A nanobody against a DUF2533 family protein

The target is a DUF2533 family protein from Bacillaceae, possibly one domain of it. Its site combines a helical face, where acidic Glu18, Asp25, Glu29, Glu30 and Glu33 lie among hydrophobic residues, with a loop from Arg66 to Val73 and a C-terminal stretch around Tyr81. All structures and binding effects described here come from computation rather than measurement.

Target sequence: MSVHQAISGQIEKRLLKEKEFLALDLRREEAIEETLTQAKKDPGEISVQRINQITKEMNQIAAQYRFPQRKNVTKEMIQSYINRKS

The binder is a 124-residue nanobody, numbered sequentially rather than by an antibody scheme.

Starting sequence: QVQLVESGGGLVQAGGSLTLSCVASGRALRLYDMGWFRQAPGKEREFVAAISTSGRTTNYADSVKGRFTISRDDAKNTVYLQMNSLKPEETAVYYCAADTLIAYATDSDEYDYWGQGTQVTVSS

A model of the two together, with the target as the first chain:
């Protein structure tokens, strides 16, 4: 395998991982939307665990491929976002 | 690191329209949530609009809803702010910002990367 062929293989793998990262980001966005909808119905029962499990998966990819890290979402952030959307 | 450069500012009459652009270099914008902020003289920087990486989520300050539209073109590595029905109190330096949180982030402290700004002046 030449140096040129090895570099091409790395670029293809990076592009596939970028697609995986962005698919996770969309799922994270959907989880946040669902959390906001449920928090509007029951403000005392906010859970960010599902959102941040996706964040963790994204950050494992980001660390390996030097993509931007995603920040954890806190209950306080969700409460702030509810007020913006209402 | 991502570097952001705003353009499209200028002088416009009240009731007029202006489109701001923010071009990124160094990294692809498709990996970042993007926002616009503005700062009038003597005031703190305030949130204007944000858009998620997918473009699915947008968020606007109440004062600009219905008049301003944020959009992104990841192929051109550019985010836009279309400003319609401009008011004199919207005179400010407008800043593009990039973050890794969702498009609901409205505090400037939540954004990691900033452009140098473009001046918008709305005359009465």
């Amino acid at each position: 395998m030449s140096v040129h062929q090895a570099i091409s293989g790395q670029i293809e793998k990076r592009l596939l991982k970028e697609k995986e990262f962005l698919a996770l980001d969309l799922r994270r966005e959907e989880a946040i939307e669902e959390t906001l909808t449920q928090a509007k119905k029951d403000p005392g029962e906010i859970s960010v665990q599902r959102i941040n499990q996706i964040t963790k998966e994204m950050n494992q990819i980001a660390a390996q491929y030097r993509f931007p890290q995603r920040k954890n979402v806190t209950k306080e952030m969700i409460q702030s976002y509810i007020n913006r959307k209402s | 690191q991502v570097q952001l450069v705003e353009s499209g500012g200028g002088l416009v009459q009240a009731g007029g329209s202006l489109t701001l652009s923010c071009v990124a270099s160094g990294r692809a914008l498709r990996l970042y949530d993007m926002g616009w902020f503005r700062q009038a003289p003597g005031k703190e920087r305030e949130f204007v609009a944000a858009i998620s990486t997918s473009g699915r989520t947008t968020n606007y300050a109440d004062s600009v809803k219905g008049r301003f539209t944020i959009s992104r073109d990841d192929a051109k590595n550019t985010v836009y702010l279309q400003m319609n029905s401009l008011k004199p109190e919207e005179t400010a330096v407008y800043y593009c910002a990039a973050d890794t949180l969702i498009a609901y982030a409205t505090d400037s402290d939540e954004y990691d990367y900033w452009g140098q700004g473009t001046q918008v002046t709305v005359s009465s």

Initially, the binder's CDR1 lies against target Phe21, Leu22 and Pro68, CDR2 faces the acidic helix, and CDR3 reaches from target Lys71 to Tyr81. Each design is compared with the reference, the best design so far. Mutations are always in the binder.

Ile102→Ser ranks better than the starting design. In CDR3, isoleucine packs against target Ile32 and Tyr81, whereas serine only grazes them. Less packing does not explain a gain, though the branched side chain may be crowded here. This design becomes the reference.

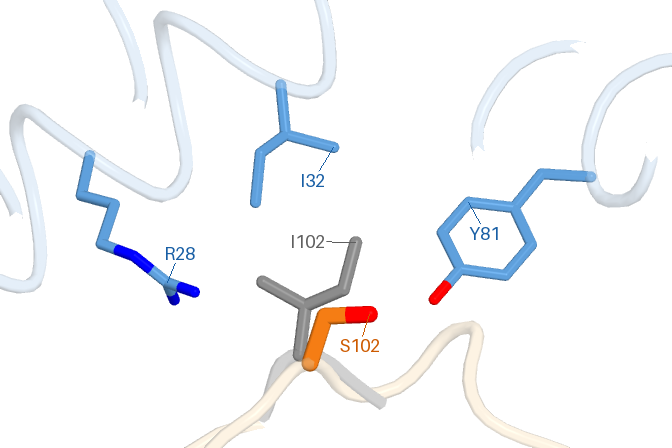
Ile102→Ser near target Arg28, Ile32 and Tyr81, with the old side chain gray, the new one orange and target residues blue. Only one of the repeated predictions is pictured each time, with dashes for its possible hydrogen bonds; some don't hold up in repeat predictions, and the text doesn't count them.

Leu31→Phe + Leu101→Ile is predicted to boost binding. In CDR1, phenylalanine keeps target Glu18, Phe21 and Pro68 and adds Phe67, giving up Leu22 and a backbone hydrogen bond to Arg70. In CDR3, Ile101 matches leucine's contacts with target Arg28, Lys71 and Met77, while binder Ser102 gains a hydrogen bond to target Tyr81. A ring plausibly suits the target's aromatic patch, but neither mutation can be credited alone. Both enter the reference.

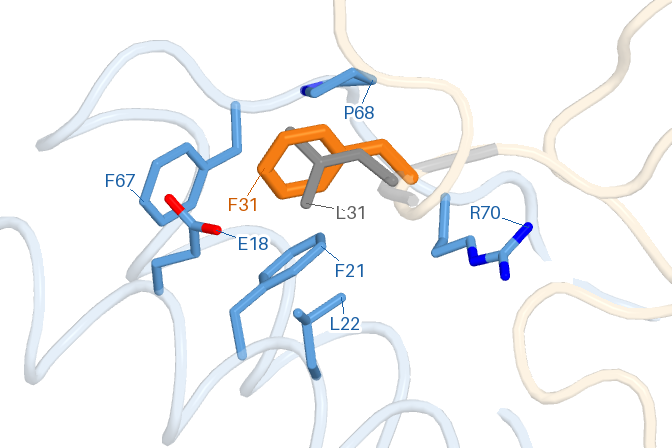
Leu31→Phe among target Glu18, Phe21, Leu22, Phe67, Pro68 and Arg70.

Arg27→Lys + Ser54→Gly ranks about the same. In CDR1, arginine hydrogen-bonds to the backbone of target Arg66 and rests on Pro68; in CDR2, serine hydrogen-bonds to target Glu29. Neither replacement holds a lasting contact. New hydrogen bonds, from binder Thr53 to target Arg70 and binder Tyr104 to target Glu33, may compensate. The reference stands.

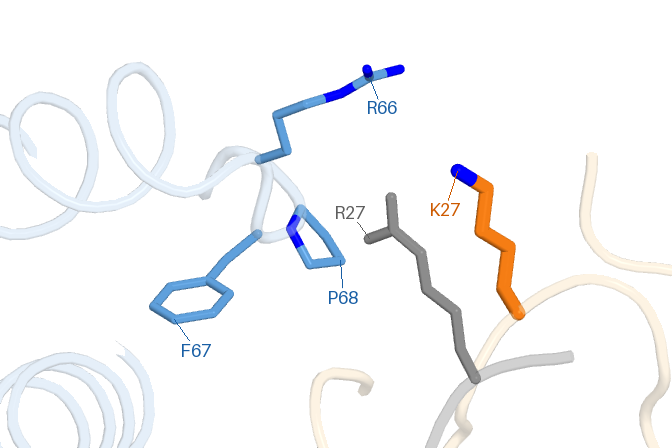
Arg27→Lys beside target Arg66, Phe67 and Pro68.

With Ser102→Ile, the modelled interaction gets weaker. The reversal restores packing on target Ile32 and Tyr81 but removes serine's hydrogen bond to Tyr81. Serine has now outranked isoleucine in two backgrounds, once without that bond, which suggests that bulk is the problem. The reference keeps serine.

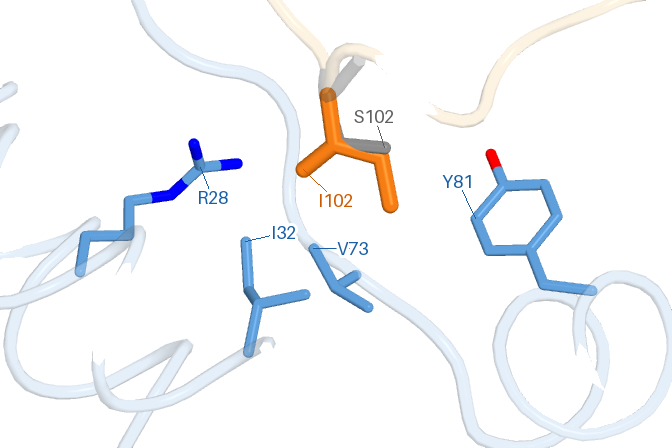
Ser102→Ile near target Arg28, Ile32, Val73 and Tyr81.

Ser52→Tyr + Thr100→Ala ranks far worse and is dropped. In CDR2, tyrosine leans on target Glu29 where serine hydrogen-bonded to it, and binder Thr57 loses bonds to target Glu29 and Glu33. In CDR3, alanine keeps none of threonine's hold on the target loop: hydrogen bonds to the Gln69 and Lys71 backbones and packing on Arg70. Two separate regions are disturbed, and either could account for the fall.

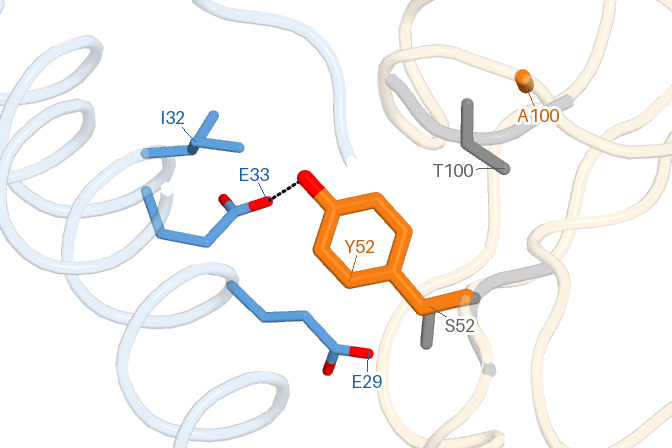
Thr100→Ala and Ser52→Tyr with target Glu29, Ile32 and Glu33, the old binder laid onto the new pose.

Phe31→Leu + Asp33→Pro is predicted to diminish binding. Leucine recovers its earlier contacts but lets go of target Phe67. Nearby in CDR1, uncharged proline cannot replace aspartate's salt bridge to target Arg70, and binder Thr100 loses its contacts with target Gln69 and Arg70. A looser hold on the target loop is a plausible cause, and neither mutation is kept.

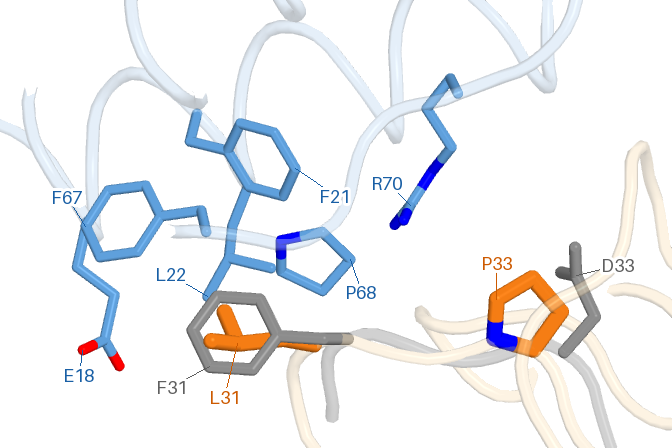
Phe31→Leu with target Glu18, Phe21, Leu22, Phe67, Pro68 and Arg70.

Ile101→Phe ranks worse. The ring retains the packing on target Lys71 and Met77 and the backbone bond to Arg28, and even reaches Val73. However, neighboring binder Ser102 loses its bond to target Tyr81. The larger side chain may force CDR3 to sit less comfortably, and isoleucine stays.

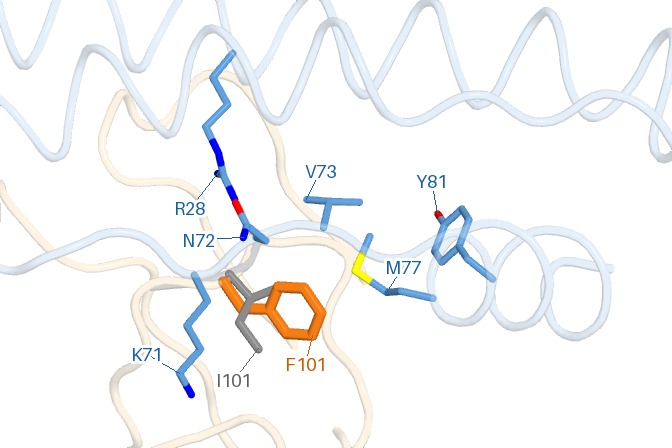
Ile101→Phe among target Arg28, Lys71, Asn72, Val73, Met77 and Tyr81.

Arg30→Tyr leaves predicted binding essentially unchanged. This CDR1 position trades a salt bridge with target Glu18 for a hydrogen bond to it, plus packing on Leu22. A neutral donor with a broad hydrophobic surface apparently serves as well as a charge. The reference retains arginine.

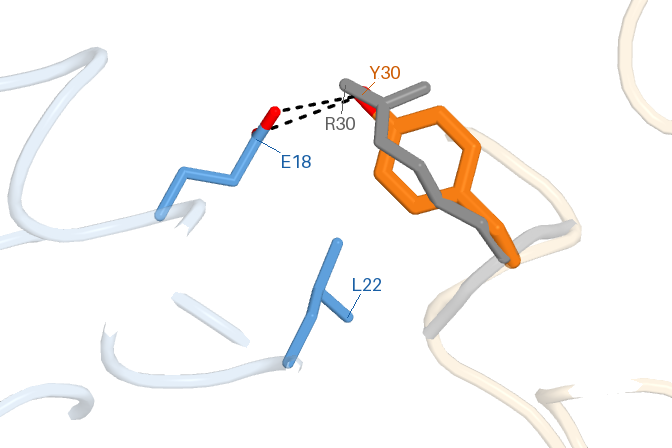
Arg30→Tyr beside target Glu18 and Leu22.

For Asp33→Trp + Ser52→Tyr, the modelled interaction gets much weaker. Both rings press on target Glu29, at the cost of aspartate's salt bridge to target Arg70 and serine's hydrogen bond to Glu29. Binder Ser54 and Thr57 also lose bonds to that glutamate. Covering a carboxylate while removing its partners is generally costly, a likely explanation here, although Tyr52 is never tested alone. The pair is discarded.

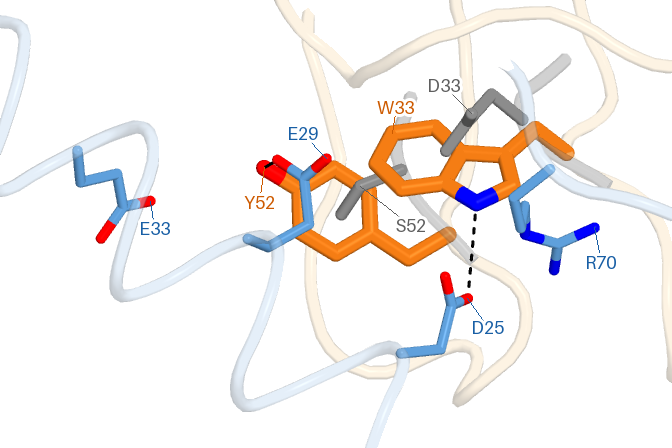
Ser52→Tyr and Asp33→Trp near target Asp25, Glu29, Glu33 and Arg70.

Ile101→Leu + Tyr104→Met ranks much worse and is set aside. Leucine still packs on target Lys71 and Met77 but lacks the backbone bond to Arg28. Further along CDR3, methionine keeps tyrosine's contacts with target Ile32, Leu36 and Tyr81 and extends to Val73 and Ile78. Binder Ser102 loses its bond to target Tyr81, and binder Lys65 approaches the like-charged target Lys85. These shifts may reflect a less favorable fit despite the wider hydrophobic contact.

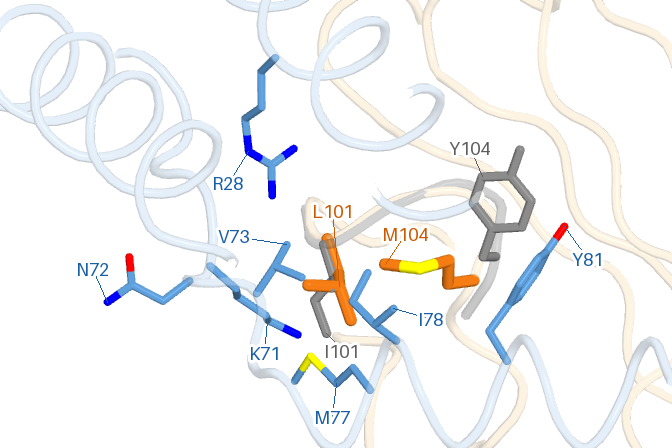
Ile101→Leu and Tyr104→Met with target Arg28, Lys71, Asn72, Val73, Met77, Ile78 and Tyr81.

With Asp99→Asn + Tyr104→His, the modelled interaction gets stronger. At CDR3 position 99, aspartate only brushes target Arg70, and asparagine has no persistent partner. Histidine gives up target Ile32, keeps Leu36 and Tyr81, and hydrogen-bonds to Glu33. Binder Glu110 replaces Ser102 as the hydrogen-bond partner of target Tyr81. A polar ring seems suited to this boundary between hydrophobic and acidic surface, though Asn99 may also contribute. This is the new reference.

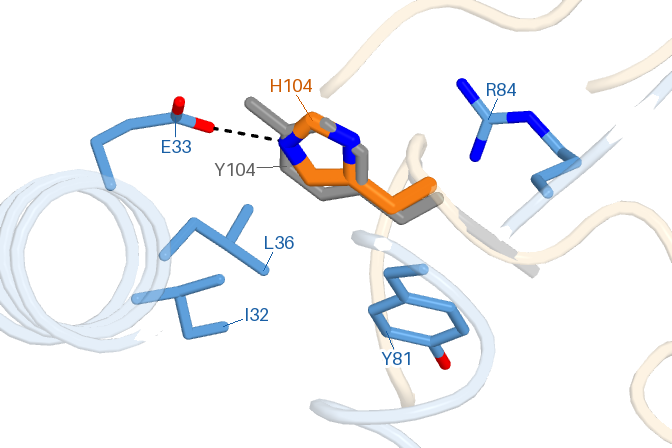
Tyr104→His near target Ile32, Glu33, Leu36, Tyr81 and Arg84.

Arg27→Ile + Thr100→Glu makes little difference to the ranking. Isoleucine abandons target Arg66 and Pro68. Glutamate loses threonine's contacts with target Gln69 and Arg70, but packs on Lys71 and preserves the backbone-to-backbone bond with it. That bond, absent with alanine, may matter more than threonine's hydroxyl. The reference is unchanged.

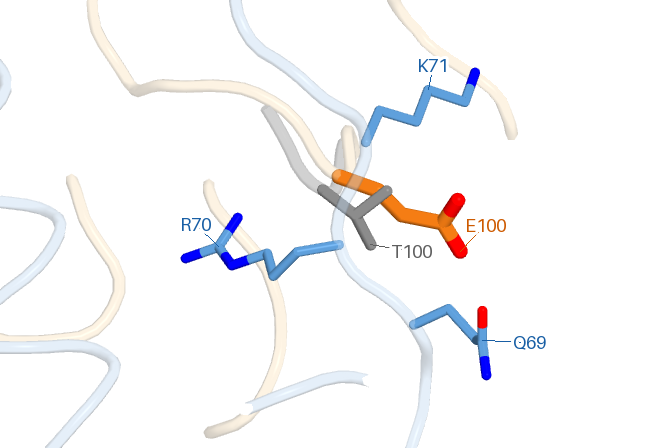
Thr100→Glu beside target Gln69, Arg70 and Lys71.

Ser52→Asp + Ser102→Gly is predicted to diminish binding sharply, and the nanobody adopts a different pose. Aspartate loses serine's bond to target Glu29 and just skims Arg84. Glycine leaves target Ile32 and Tyr81 and forms a backbone bond to Arg84. Repulsion from Glu29 is a plausible cause, as is a more flexible CDR3. Neither mutation is carried forward.

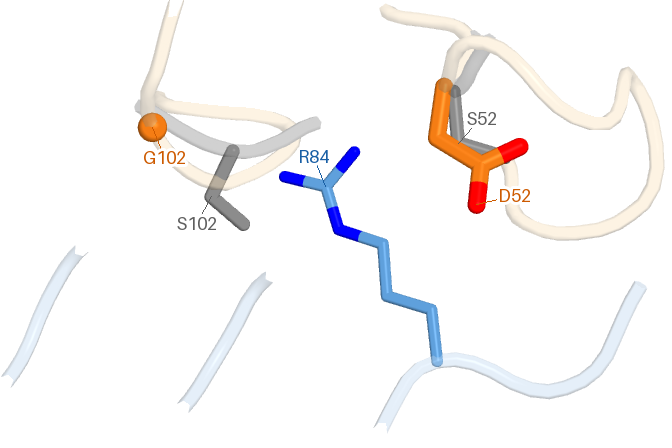
Ser102→Gly and Ser52→Asp with target Arg84, the old binder laid onto the new pose.

Phe31→Tyr + Arg56→Lys ranks level with the reference, which stays. Tyrosine preserves the ring's packing on target Phe21, Leu22, Phe67 and Pro68, and hydrogen-bonds to Glu18. In CDR2, lysine still rests on target Leu26 but lacks arginine's salt bridge to Glu30, and binder Thr57 loses target Glu33. The changes may offset one another, or each may matter little.

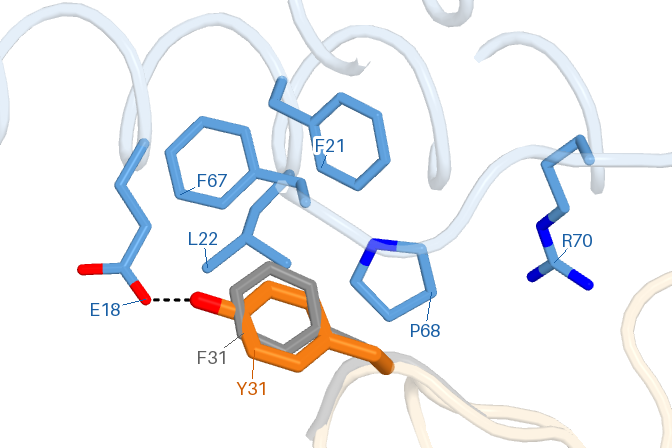
Phe31→Tyr among target Glu18, Phe21, Leu22, Phe67, Pro68 and Arg70.

Phe31→Arg + Asn59→Phe ranks worse and is not adopted. Arginine forms a salt bridge with target Glu18, but leaves Phe21 and Leu22 and approaches the positive Arg14. Binder Arg27 also loses its contacts. In CDR2, phenylalanine replaces asparagine's hydrogen bond to target Arg84 with packing on Arg84 and Ser86. A charge probably suits the hydrophobic patch poorly, though the lost hydrogen bond could share the blame.

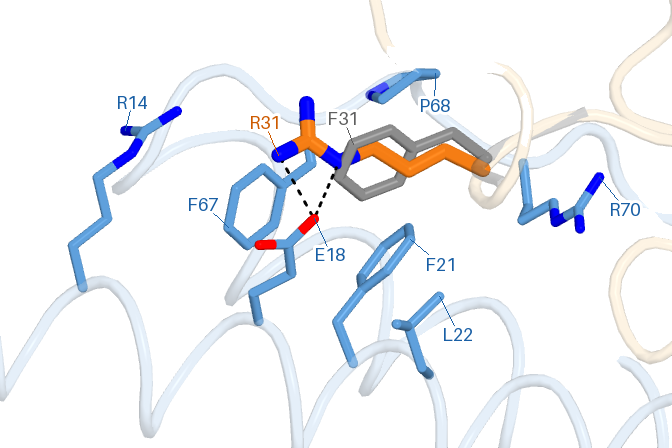
Phe31→Arg with target Arg14, Glu18, Phe21, Leu22, Phe67, Pro68 and Arg70.

Under Arg56→Gly + Ile101→Phe, the modelled interaction gets weaker. Glycine forfeits the packing on target Leu26 and the salt bridge to Glu30, hardly reaching even Glu29, and binder Thr57 loses target Glu33. Phe101 makes the same contacts as isoleucine. Since it already ranked worse alone, the cost of Gly56 is uncertain. Both are left behind.

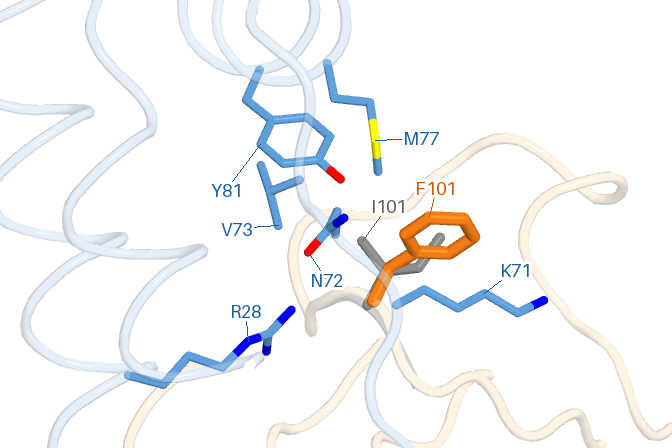
Ile101→Phe near target Arg28, Lys71, Asn72, Val73, Met77 and Tyr81.

Arg27→Lys on its own ranks about the same, so the reference holds. Lysine makes only glancing contact with target Arg66, losing arginine's hydrogen bond there and its packing on Pro68. Together with the earlier mutations at this position, this suggests that those contacts contribute little.

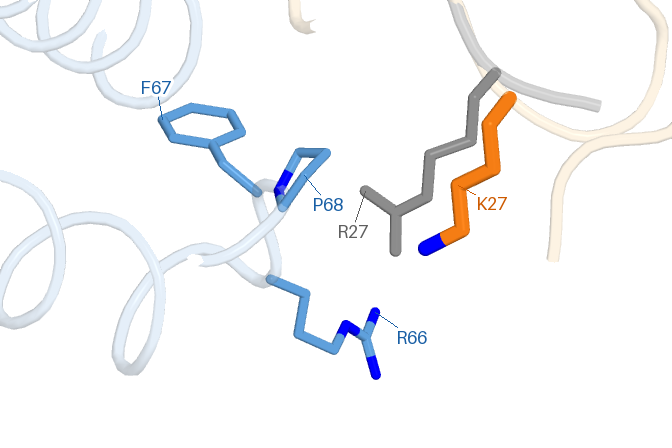
Arg27→Lys next to target Arg66, Phe67 and Pro68.

The best design overall carries Leu31→Phe + Asp99→Asn + Leu101→Ile + Ile102→Ser + Tyr104→His. It ranks far better than the start, and its interface is predicted with confidence.

Final sequence: QVQLVESGGGLVQAGGSLTLSCVASGRALRFYDMGWFRQAPGKEREFVAAISTSGRTTNYADSVKGRFTISRDDAKNTVYLQMNSLKPEETAVYYCAANTISAHATDSDEYDYWGQGTQVTVSS

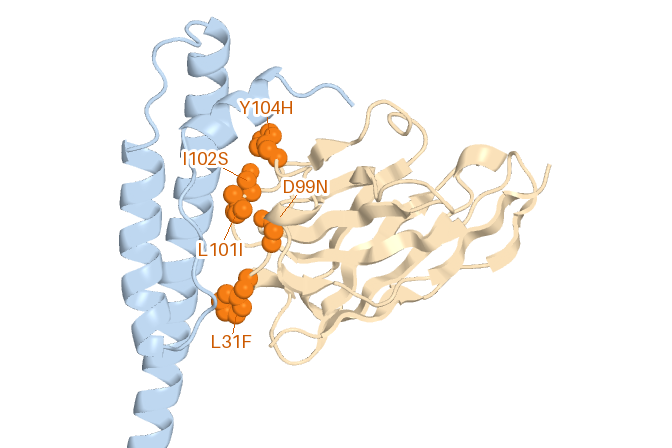
The final complex, with the target pale blue, the binder pale orange and side chains that differ from the start as orange spheres.

The predictions favor an aromatic ring at binder position 31, against target Phe21, Leu22, Phe67 and Pro68, and small hydroxyl-bearing residues around target Glu29, especially binder Ser52 and Thr57. In CDR3 they favor a residue at 100 that keeps the backbone bond to target Lys71, isoleucine at 101 against target Met77, serine at 102, and histidine at 104 beside target Glu33, tested together with Asn99. Binder positions 27 and 30 appear tolerant. The predictions argue most directly against phenylalanine at 101 and isoleucine at 102. Paired mutations also warn against bulk or negative charge at 52, proline or tryptophan at 33, arginine at 31 and methionine at 104. On this target, they favor well-fitted side chains and satisfied polar groups over simply adding hydrophobic contact.